A phenylalanine, flanked by isoleucines and a tyrosine, marks a mostly helical site on the target, a DNA-binding helix-turn-helix protein from Anaerofustis stercorihominis. The binder is a nanobody. All structures here are predicted, and every effect on binding is computed from them rather than measured.

Target sequence: MHAIYKSDTSLISAITKRIIRISEERKISIHSLAESSGIPPTTVYSLFDGKSQNPGIGVIYSLSRALDMKMDEFFSCDEMEELYKSELK

Starting nanobody: QVQLVESGGGLVQAGDSLRLSCAASGRTSSTFLMGWFRQAPGKERERVASIIIGIGVTDYADSVKGRFTISRDNAKRTLYLQMNTLKPEDTAVYYCAAEGYDGETYWGQGTQVTVSS

Predicted structure:
Amino acid sequence: MHAIYKSDTSLISAITKRIIRISEERKISIHSLAESSGIPPTTVYSLFDGKSQNPGIGVIYSLSRALDMKMDEFFSCDEMEELYKSELK
Amino acid sequence: QVQLVESGGGLVQAGDSLRLSCAASGRTSSTFLMGWFRQAPGKERERVASIIIGIGVTDYADSVKGRFTISRDNAKRTLYLQMNTLKPEDTAVYYCAAEGYDGETYWGQGTQVTVSS
């Protein structure tokens, strides 16, 4: 809820960082990841163009499956922890 | 097609600062992710910093957090890496890279940074 209101540590920021860090660790491009997921590359790219602030859970699920990760593994990361902390007051 | 040309490398002493530049030309509007990578002799190329063009989100390798800052001047089509508090282990060839919506990754030719102790 609060993450939707466009902080510098927004939900979309955390998710895109997670995707980029994993792609770098595995030496794959975002395009290659999109092809492996079965999601149109344009849908994946919309996470990065500033137009989508609430990525669909199905998109995230498909990406995590292409990475051979469970959803909990995808979200158990520093990026999501930092988002949580940024919203504590 | 995107062409990337790095500049600003050189020989400096530990503790000094340098700013690297990467001039981008061609279909630069087709790129969504840019970054700086480095490769020391005998080592694999590693990511130093990245920036998502459309939303401005940056990220850094743990080894450079707090010392390096990536930024971009959209008007000049130029990516920067401000490197402060340089250490000998930062010695490497630094590469600018961009990933495009076409699925291609574009690389510059690299610029040498040497940090003497």
């Amino acid at each position: 809820m609060h993450a939707i209101y466009k902080s510098d540590t927004s939900l979309i920021s955390a998710i895109t960082k997670r995707i980029i860090r994993i792609s770098e660790e595995r030496k794959i491009s975002i395009h290659s990841l999109a092809e492996s997921s079965g999601i149109p590359p344009t849908t994946v790219y919309s996470l990065f163009d500033g137009k989508s602030q609430n990525p669909g859970i199905g998109v995230i699920y498909s990406l995590s499956r292409a990475l051979d990760m469970k959803m909990d593994e995808f979200f158990s990361c520093d990026e999501m922890e930092e988002l949580y902390k940024s919203e504590l007051k | 097609q995107v062409q990337l040309v790095e500049s600003g490398g050189g020989l400096v002493q530990a503790g000094d600062s340098l700013r690297l530049s990467c001039a981008a030309s061609g279909r630069t509007s087709s790129t969504f992710l840019m970054g700086w990578f480095r490769q020391a002799p005998g080592k694999e190329r590693e990511r130093v910093a990245s920036i998502i063009i459309g939303i401005g989100v940056t990220d850094y390798a743990d080894s450079v957090k707090g010392r390096f800052t990536i930024s971009r001047d959209n008007a000049k089509r130029t990516l920067y890496l401000q490197m402060n508090t340089l250490k000998p282990e930062d010695t490497a060839v630094y590469y600018c890279a961009a990933e495009g919506y076409d699925g291609e990754t574009y690389w510059g030719q690299g610029t040498q940074v040497t940090v003497s102790s």

Numbering is sequential along each chain and follows no antibody scheme. Mutations are always in the binder, and each mutant is built on and compared with the template, the best design so far.

If we swap in F32->Y and I55->L, is the binder predicted to hold the target any differently? Yes, it holds on better, and this mutant becomes the template. In CDR2, I55 only grazes the target, whereas L55 settles against its I12, T16 and F48. In CDR1, the ring at 32 keeps target I30 and F48 and trades Y45 for I20. The pose shifts, and binder Y101 gains a backbone hydrogen bond with target I30. A closer hydrophobic fit seems likely, though neither mutation can be credited alone.

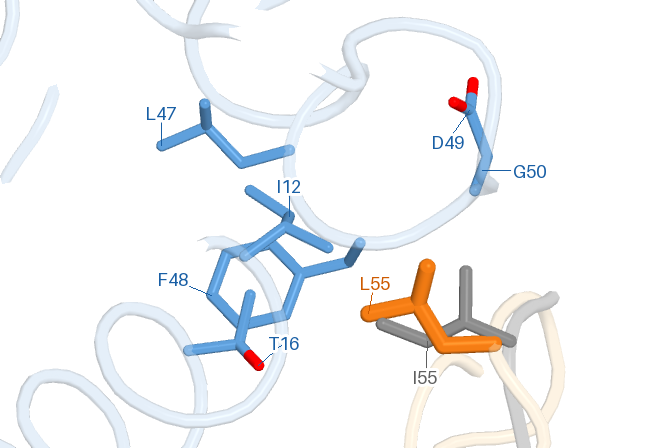
I55->L near target I12, T16 and F48, with the old side chain gray, the new one orange and target residues blue. Each close-up shows one of several predicted models, with close polar atoms joined by dashes; some don't hold up in repeat predictions, and the text doesn't count them.

Can G54->M out-bind the template in the model? Yes, it can, and it is kept. Glycine scarcely reaches the target, while methionine lies against target D49, probably adding buried surface. Binder D59 also regains a salt bridge to target R21 that the previous mutant lost.

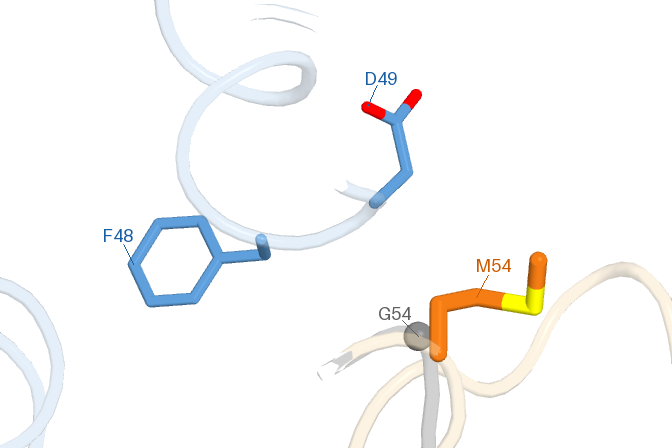
G54->M beside target F48 and D49.

Do V57->Y and D102->L make a better or a worse predicted binder? A worse one, so the template stays. Y57 hydrogen-bonds to target S10 and touches I12 but gives up valine's contact with K17, while L102 meets target H31. Binder D59 loses target K17 and R21, losses that may outweigh the new contacts.

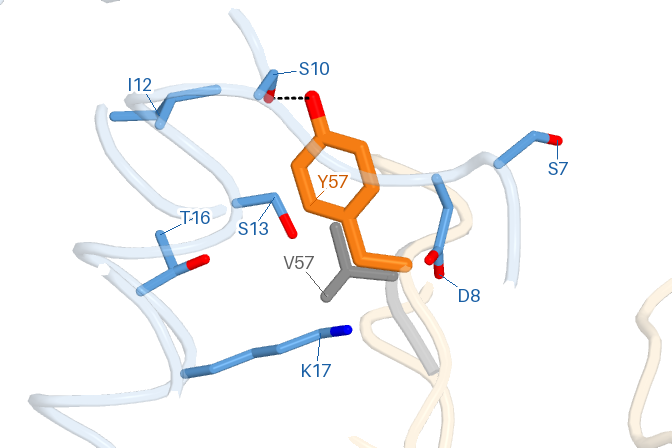
V57->Y near target S10, I12, S13 and K17.

With I52->T, M54->I and L55->F, does the predicted hold change? Yes, it weakens greatly, and the mutant is dropped. In the template, these CDR2 residues cover target I20, F48 and D49. The mutant cannot be placed reliably, so disruption of that largely nonpolar fit is only an inference.

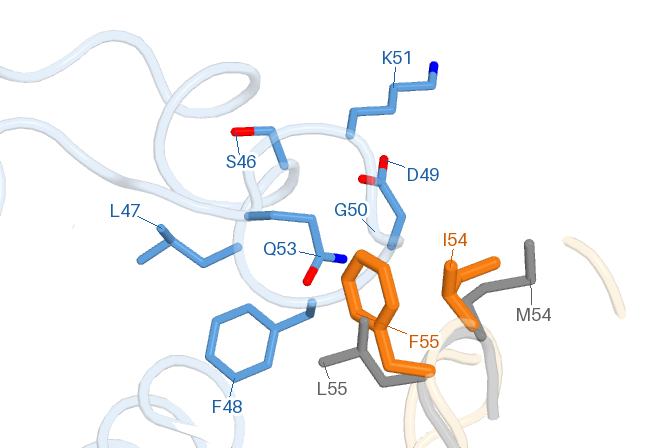
L55->F and M54->I, laid onto the template's pose, near target L47, F48 and D49.

Can the mutant with Y32->W, G56->T and D102->K be expected to out-bind the template? No, it falls far short. W32 touches the same target residues as tyrosine, T56 finds no lasting partner, and K102 reaches target H31. Binder L33 loses target I20, perhaps displaced by the larger ring, but the contacts do not fully explain so large a drop.

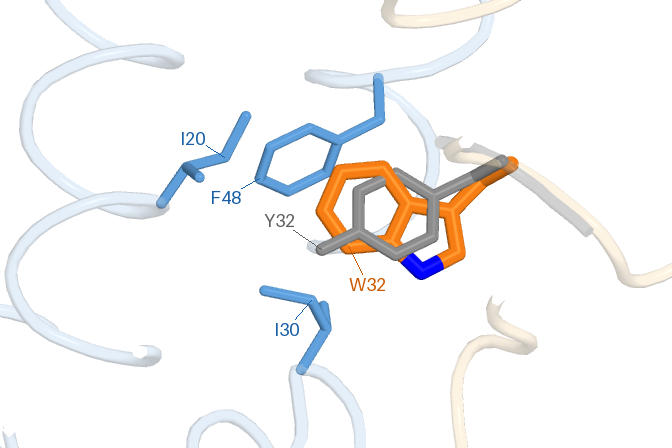
Y32->W among target I20, I30 and F48.

Would you expect V57->Y, D59->E and Y101->D to give a better or a worse binder? A far worse one, by prediction, with no dependable pose. In the template, V57 lies on target S13 and K17, and D59 pairs with target R21. Y101, in CDR3, nestles against target I30, Y45 and F48. Placing a charge there is plausibly costly, although the other mutations may contribute.

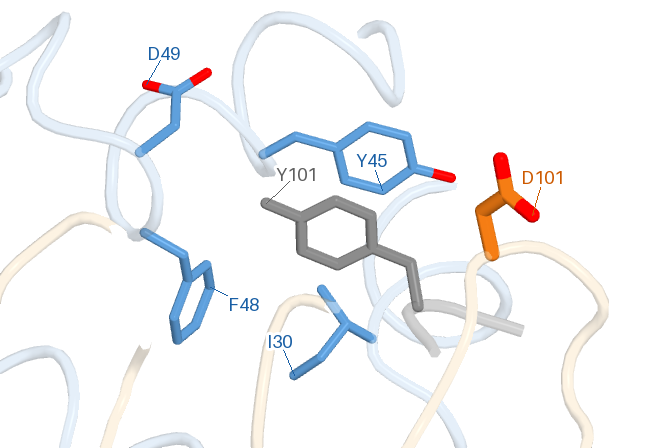
Y101->D, laid onto the template's pose, near target I30, Y45 and F48.

If Y101->V goes in alone, is the modelled grip any different? Yes, it is far weaker. Valine keeps only target Y45, losing contact with I30 and F48 and the hydrogen bonds to the backbone of I30, H31 and Y45. It seems too short to span this patch and keep the loop seated.

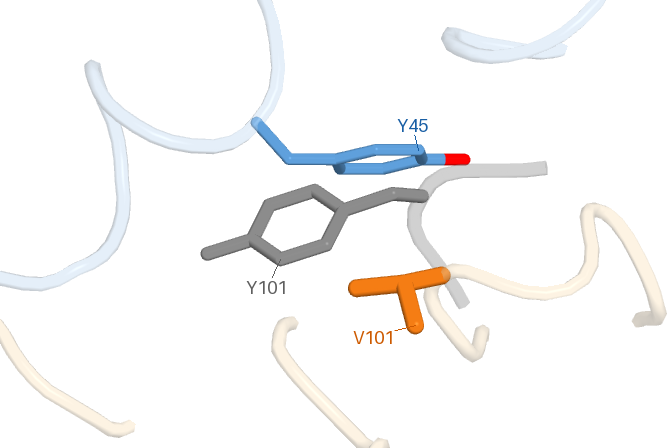
Y101->V beside target Y45, with the old binder laid onto the new pose.

Can E99->R beat the template's predicted binding? Yes, it can, and it is carried forward. E99 has no lasting partner, whereas arginine lies against target E24 and forms a salt bridge with it. Matching this acidic spot from CDR3 apparently outweighs the loss of salt bridges from binder R47 to target E24 and from binder D59 to target R21.

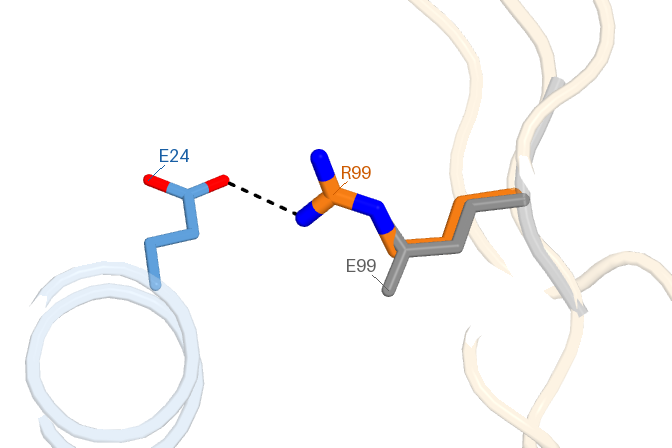
E99->R beside target E24.

Do Y32->S, I52->V and Y101->F turn this into a better or a worse binder in the model? A far worse one, which cannot be placed with confidence. Each mutation trims a side chain that touches target F48, so the hydrophobic center is probably left underfilled, though the blame cannot be divided.

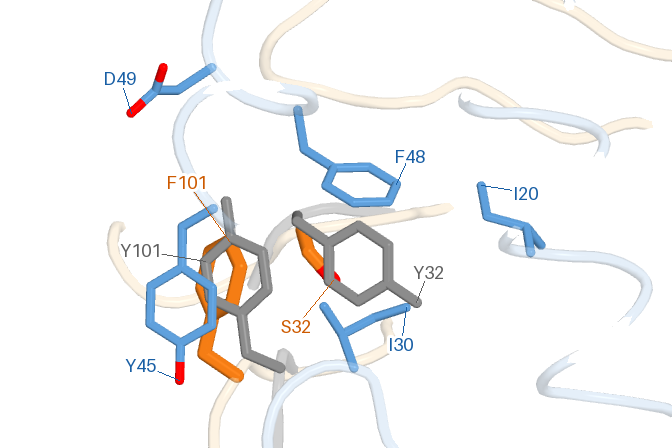
Y101->F and Y32->S, laid onto the template's pose, near target I20, I30, Y45 and F48.

If we introduce V57->T, G100->K and T105->E, does the computed hold change? Yes, it improves, and all three enter the template. Threonine keeps valine's contacts with target S13 and K17, and its hydroxyl allows a hydrogen bond to S13. Binder positions 100 and 105 make no consistent target contact before or after, and this mutant alone cannot show which mutation helps.

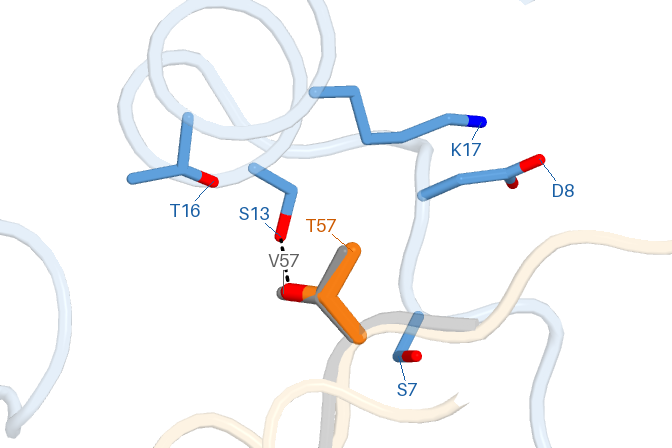
V57->T near target S13, T16 and K17.

Can L33->K with G56->K out-bind the template in the prediction? No, it falls far short and yields no reliable pose. L33 rests on target I20, while G56 has no regular partner. A charge beside I20 is a likely liability, but losing glycine's flexibility could also hurt.

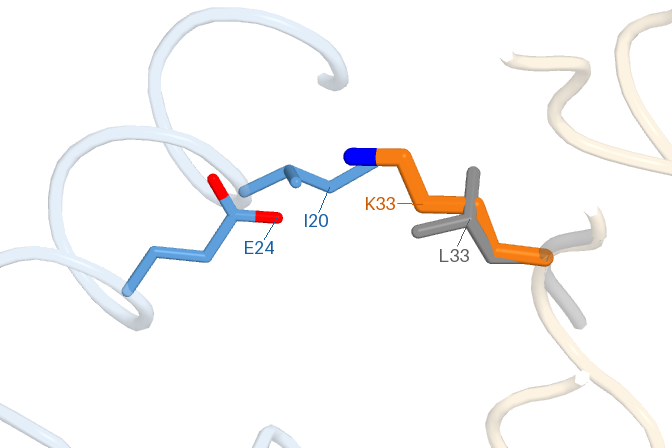
L33->K, laid onto the template's pose, near target I20 and E24.

Does Y101->D by itself make a better or a worse predicted binder? A far worse one. Like valine, aspartate retains only target Y45, losing the fit against I30 and F48 and the backbone pairing with I30 and H31. A short, charged side chain appears ill suited to this nonpolar surface.

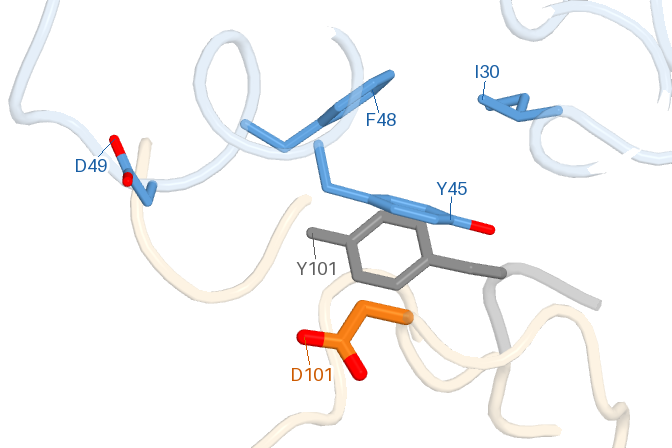
Y101->D near target I30, Y45 and F48.

If we make T57->V, is the binder expected to hold on any differently? Not really; it is about the same, and the template keeps T57. Valine still touches target S13 and K17, without the hydrogen bond. That bond therefore seems dispensable, and the earlier gain may owe more to binder K100 or E105, for reasons the contacts do not reveal.

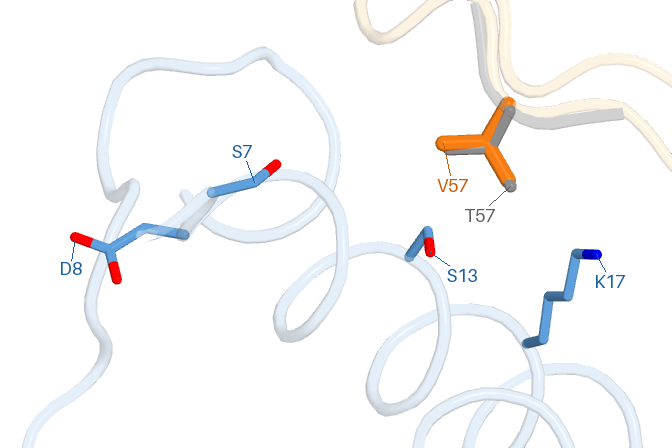
T57->V near target S13 and K17.

Can D102->G out-bind the template in the model? No, it falls short. Both residues merely brush target S29 and H31, so the contacts offer no explanation. Glycine might loosen the loop next to binder Y101.

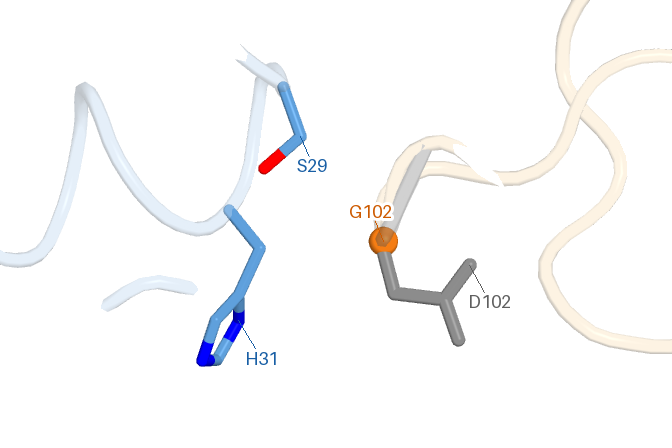
D102->G near target S29 and H31.

Is the predicted binder better or worse with Y32->F, T57->V and R99->E? It is worse. F32 keeps tyrosine's partners, and T57->V makes little difference alone. Suspicion thus falls on E99, which replaces the salt bridge to target E24 with a like charge nearby, although the lost hydroxyl at binder position 32 may also count.

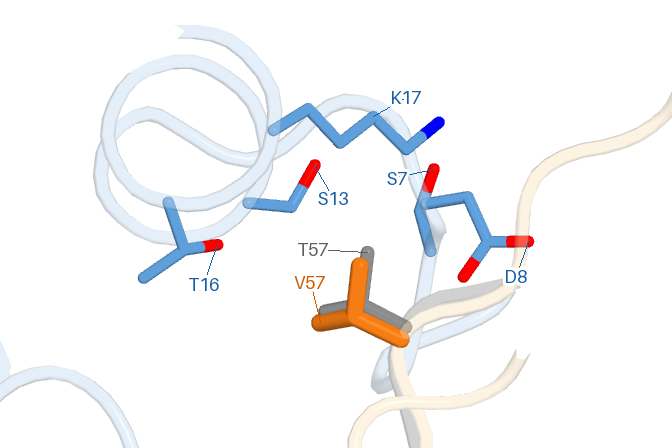
T57->V near target S13, T16 and K17.

If we swap in I52->T alone, does the modelled hold change? Yes, it weakens sharply, and no trustworthy pose emerges. Isoleucine sits against target I20 and F48. Threonine is also branched, but it is smaller and polar, which suggests that this spot needs nonpolar bulk.

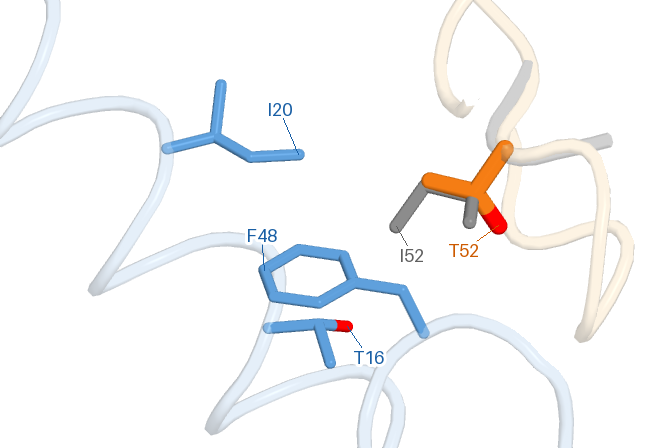
I52->T, laid onto the template's pose, near target T16, I20 and F48.

Can Y32->K surpass the template's computed binding? No, it falls far short, with no settled placement. Tyrosine's ring covers target I20, I30 and F48, and lysine presumably brings a charge to that greasy surface without offering a comparable flat face.

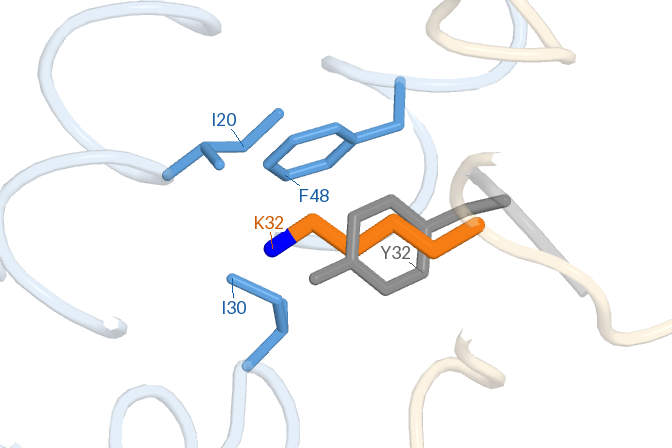
Y32->K, laid onto the template's pose, near target I20, I30 and F48.

Would you judge Y101->M a better or a worse binder? A worse one, by prediction, though the drop is smaller than with valine or aspartate. Methionine preserves the backbone pairing and the contacts with target I30, Y45 and F48, but loses the hydrogen bond to the Y45 backbone. Nonpolar length seems to do part of the job, with tyrosine's ring or hydroxyl supplying the rest.

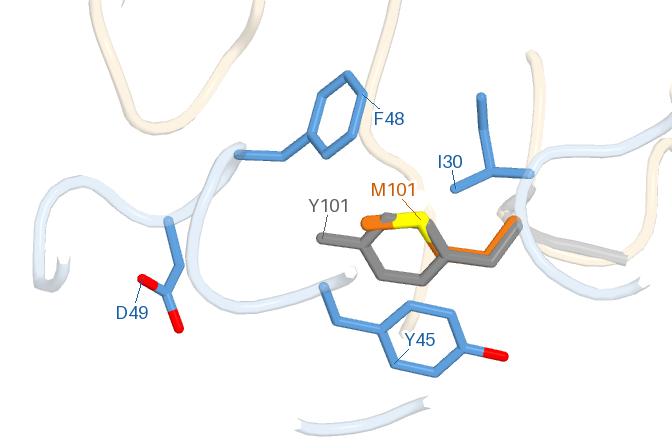
Y101->M near target I30, Y45 and F48.

With L55->E, is the predicted grip any different? Yes, it weakens, and the template stays. Glutamate hydrogen-bonds to target S13 and touches F48 and G50, but abandons leucine's contacts with I12 and T16. The polar bond apparently cannot repay the lost hydrophobic fit.

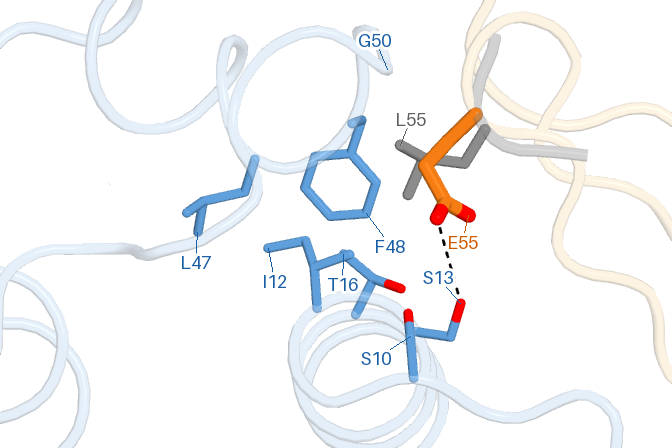
L55->E near target I12, S13, T16, F48 and G50.

The best design overall carries F32->Y, G54->M, I55->L, V57->T, E99->R, G100->K and T105->E. It is predicted to bind far better than the starting nanobody, through a confidently modelled interface.

Its sequence: QVQLVESGGGLVQAGDSLRLSCAASGRTSSTYLMGWFRQAPGKERERVASIIIMLGTTDYADSVKGRFTISRDNAKRTLYLQMNTLKPEDTAVYYCAARKYDGEEYWGQGTQVTVSS

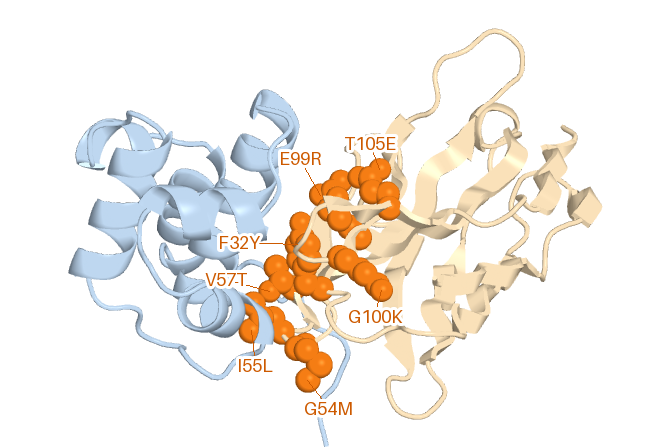
The whole final complex, with the target pale blue, the binder pale orange and side chains that differ from the start as orange spheres.

The predictions favor a binder that covers target F48, I20 and I30 with fitted aromatic and nonpolar side chains: tyrosine at 32, isoleucine at 52, and leucine at 55 and probably at 33. Tyrosine does best among the residues tried at 101, where it also reaches target Y45 and pairs its backbone with target I30 and H31. Around this center, the predictions favor methionine at 54 against target D49 and arginine at 99 opposite target E24, while 57 accepts threonine or valine. They disfavor charged or smaller polar residues on the hydrophobic patch, short side chains at 101, and glycine at 102.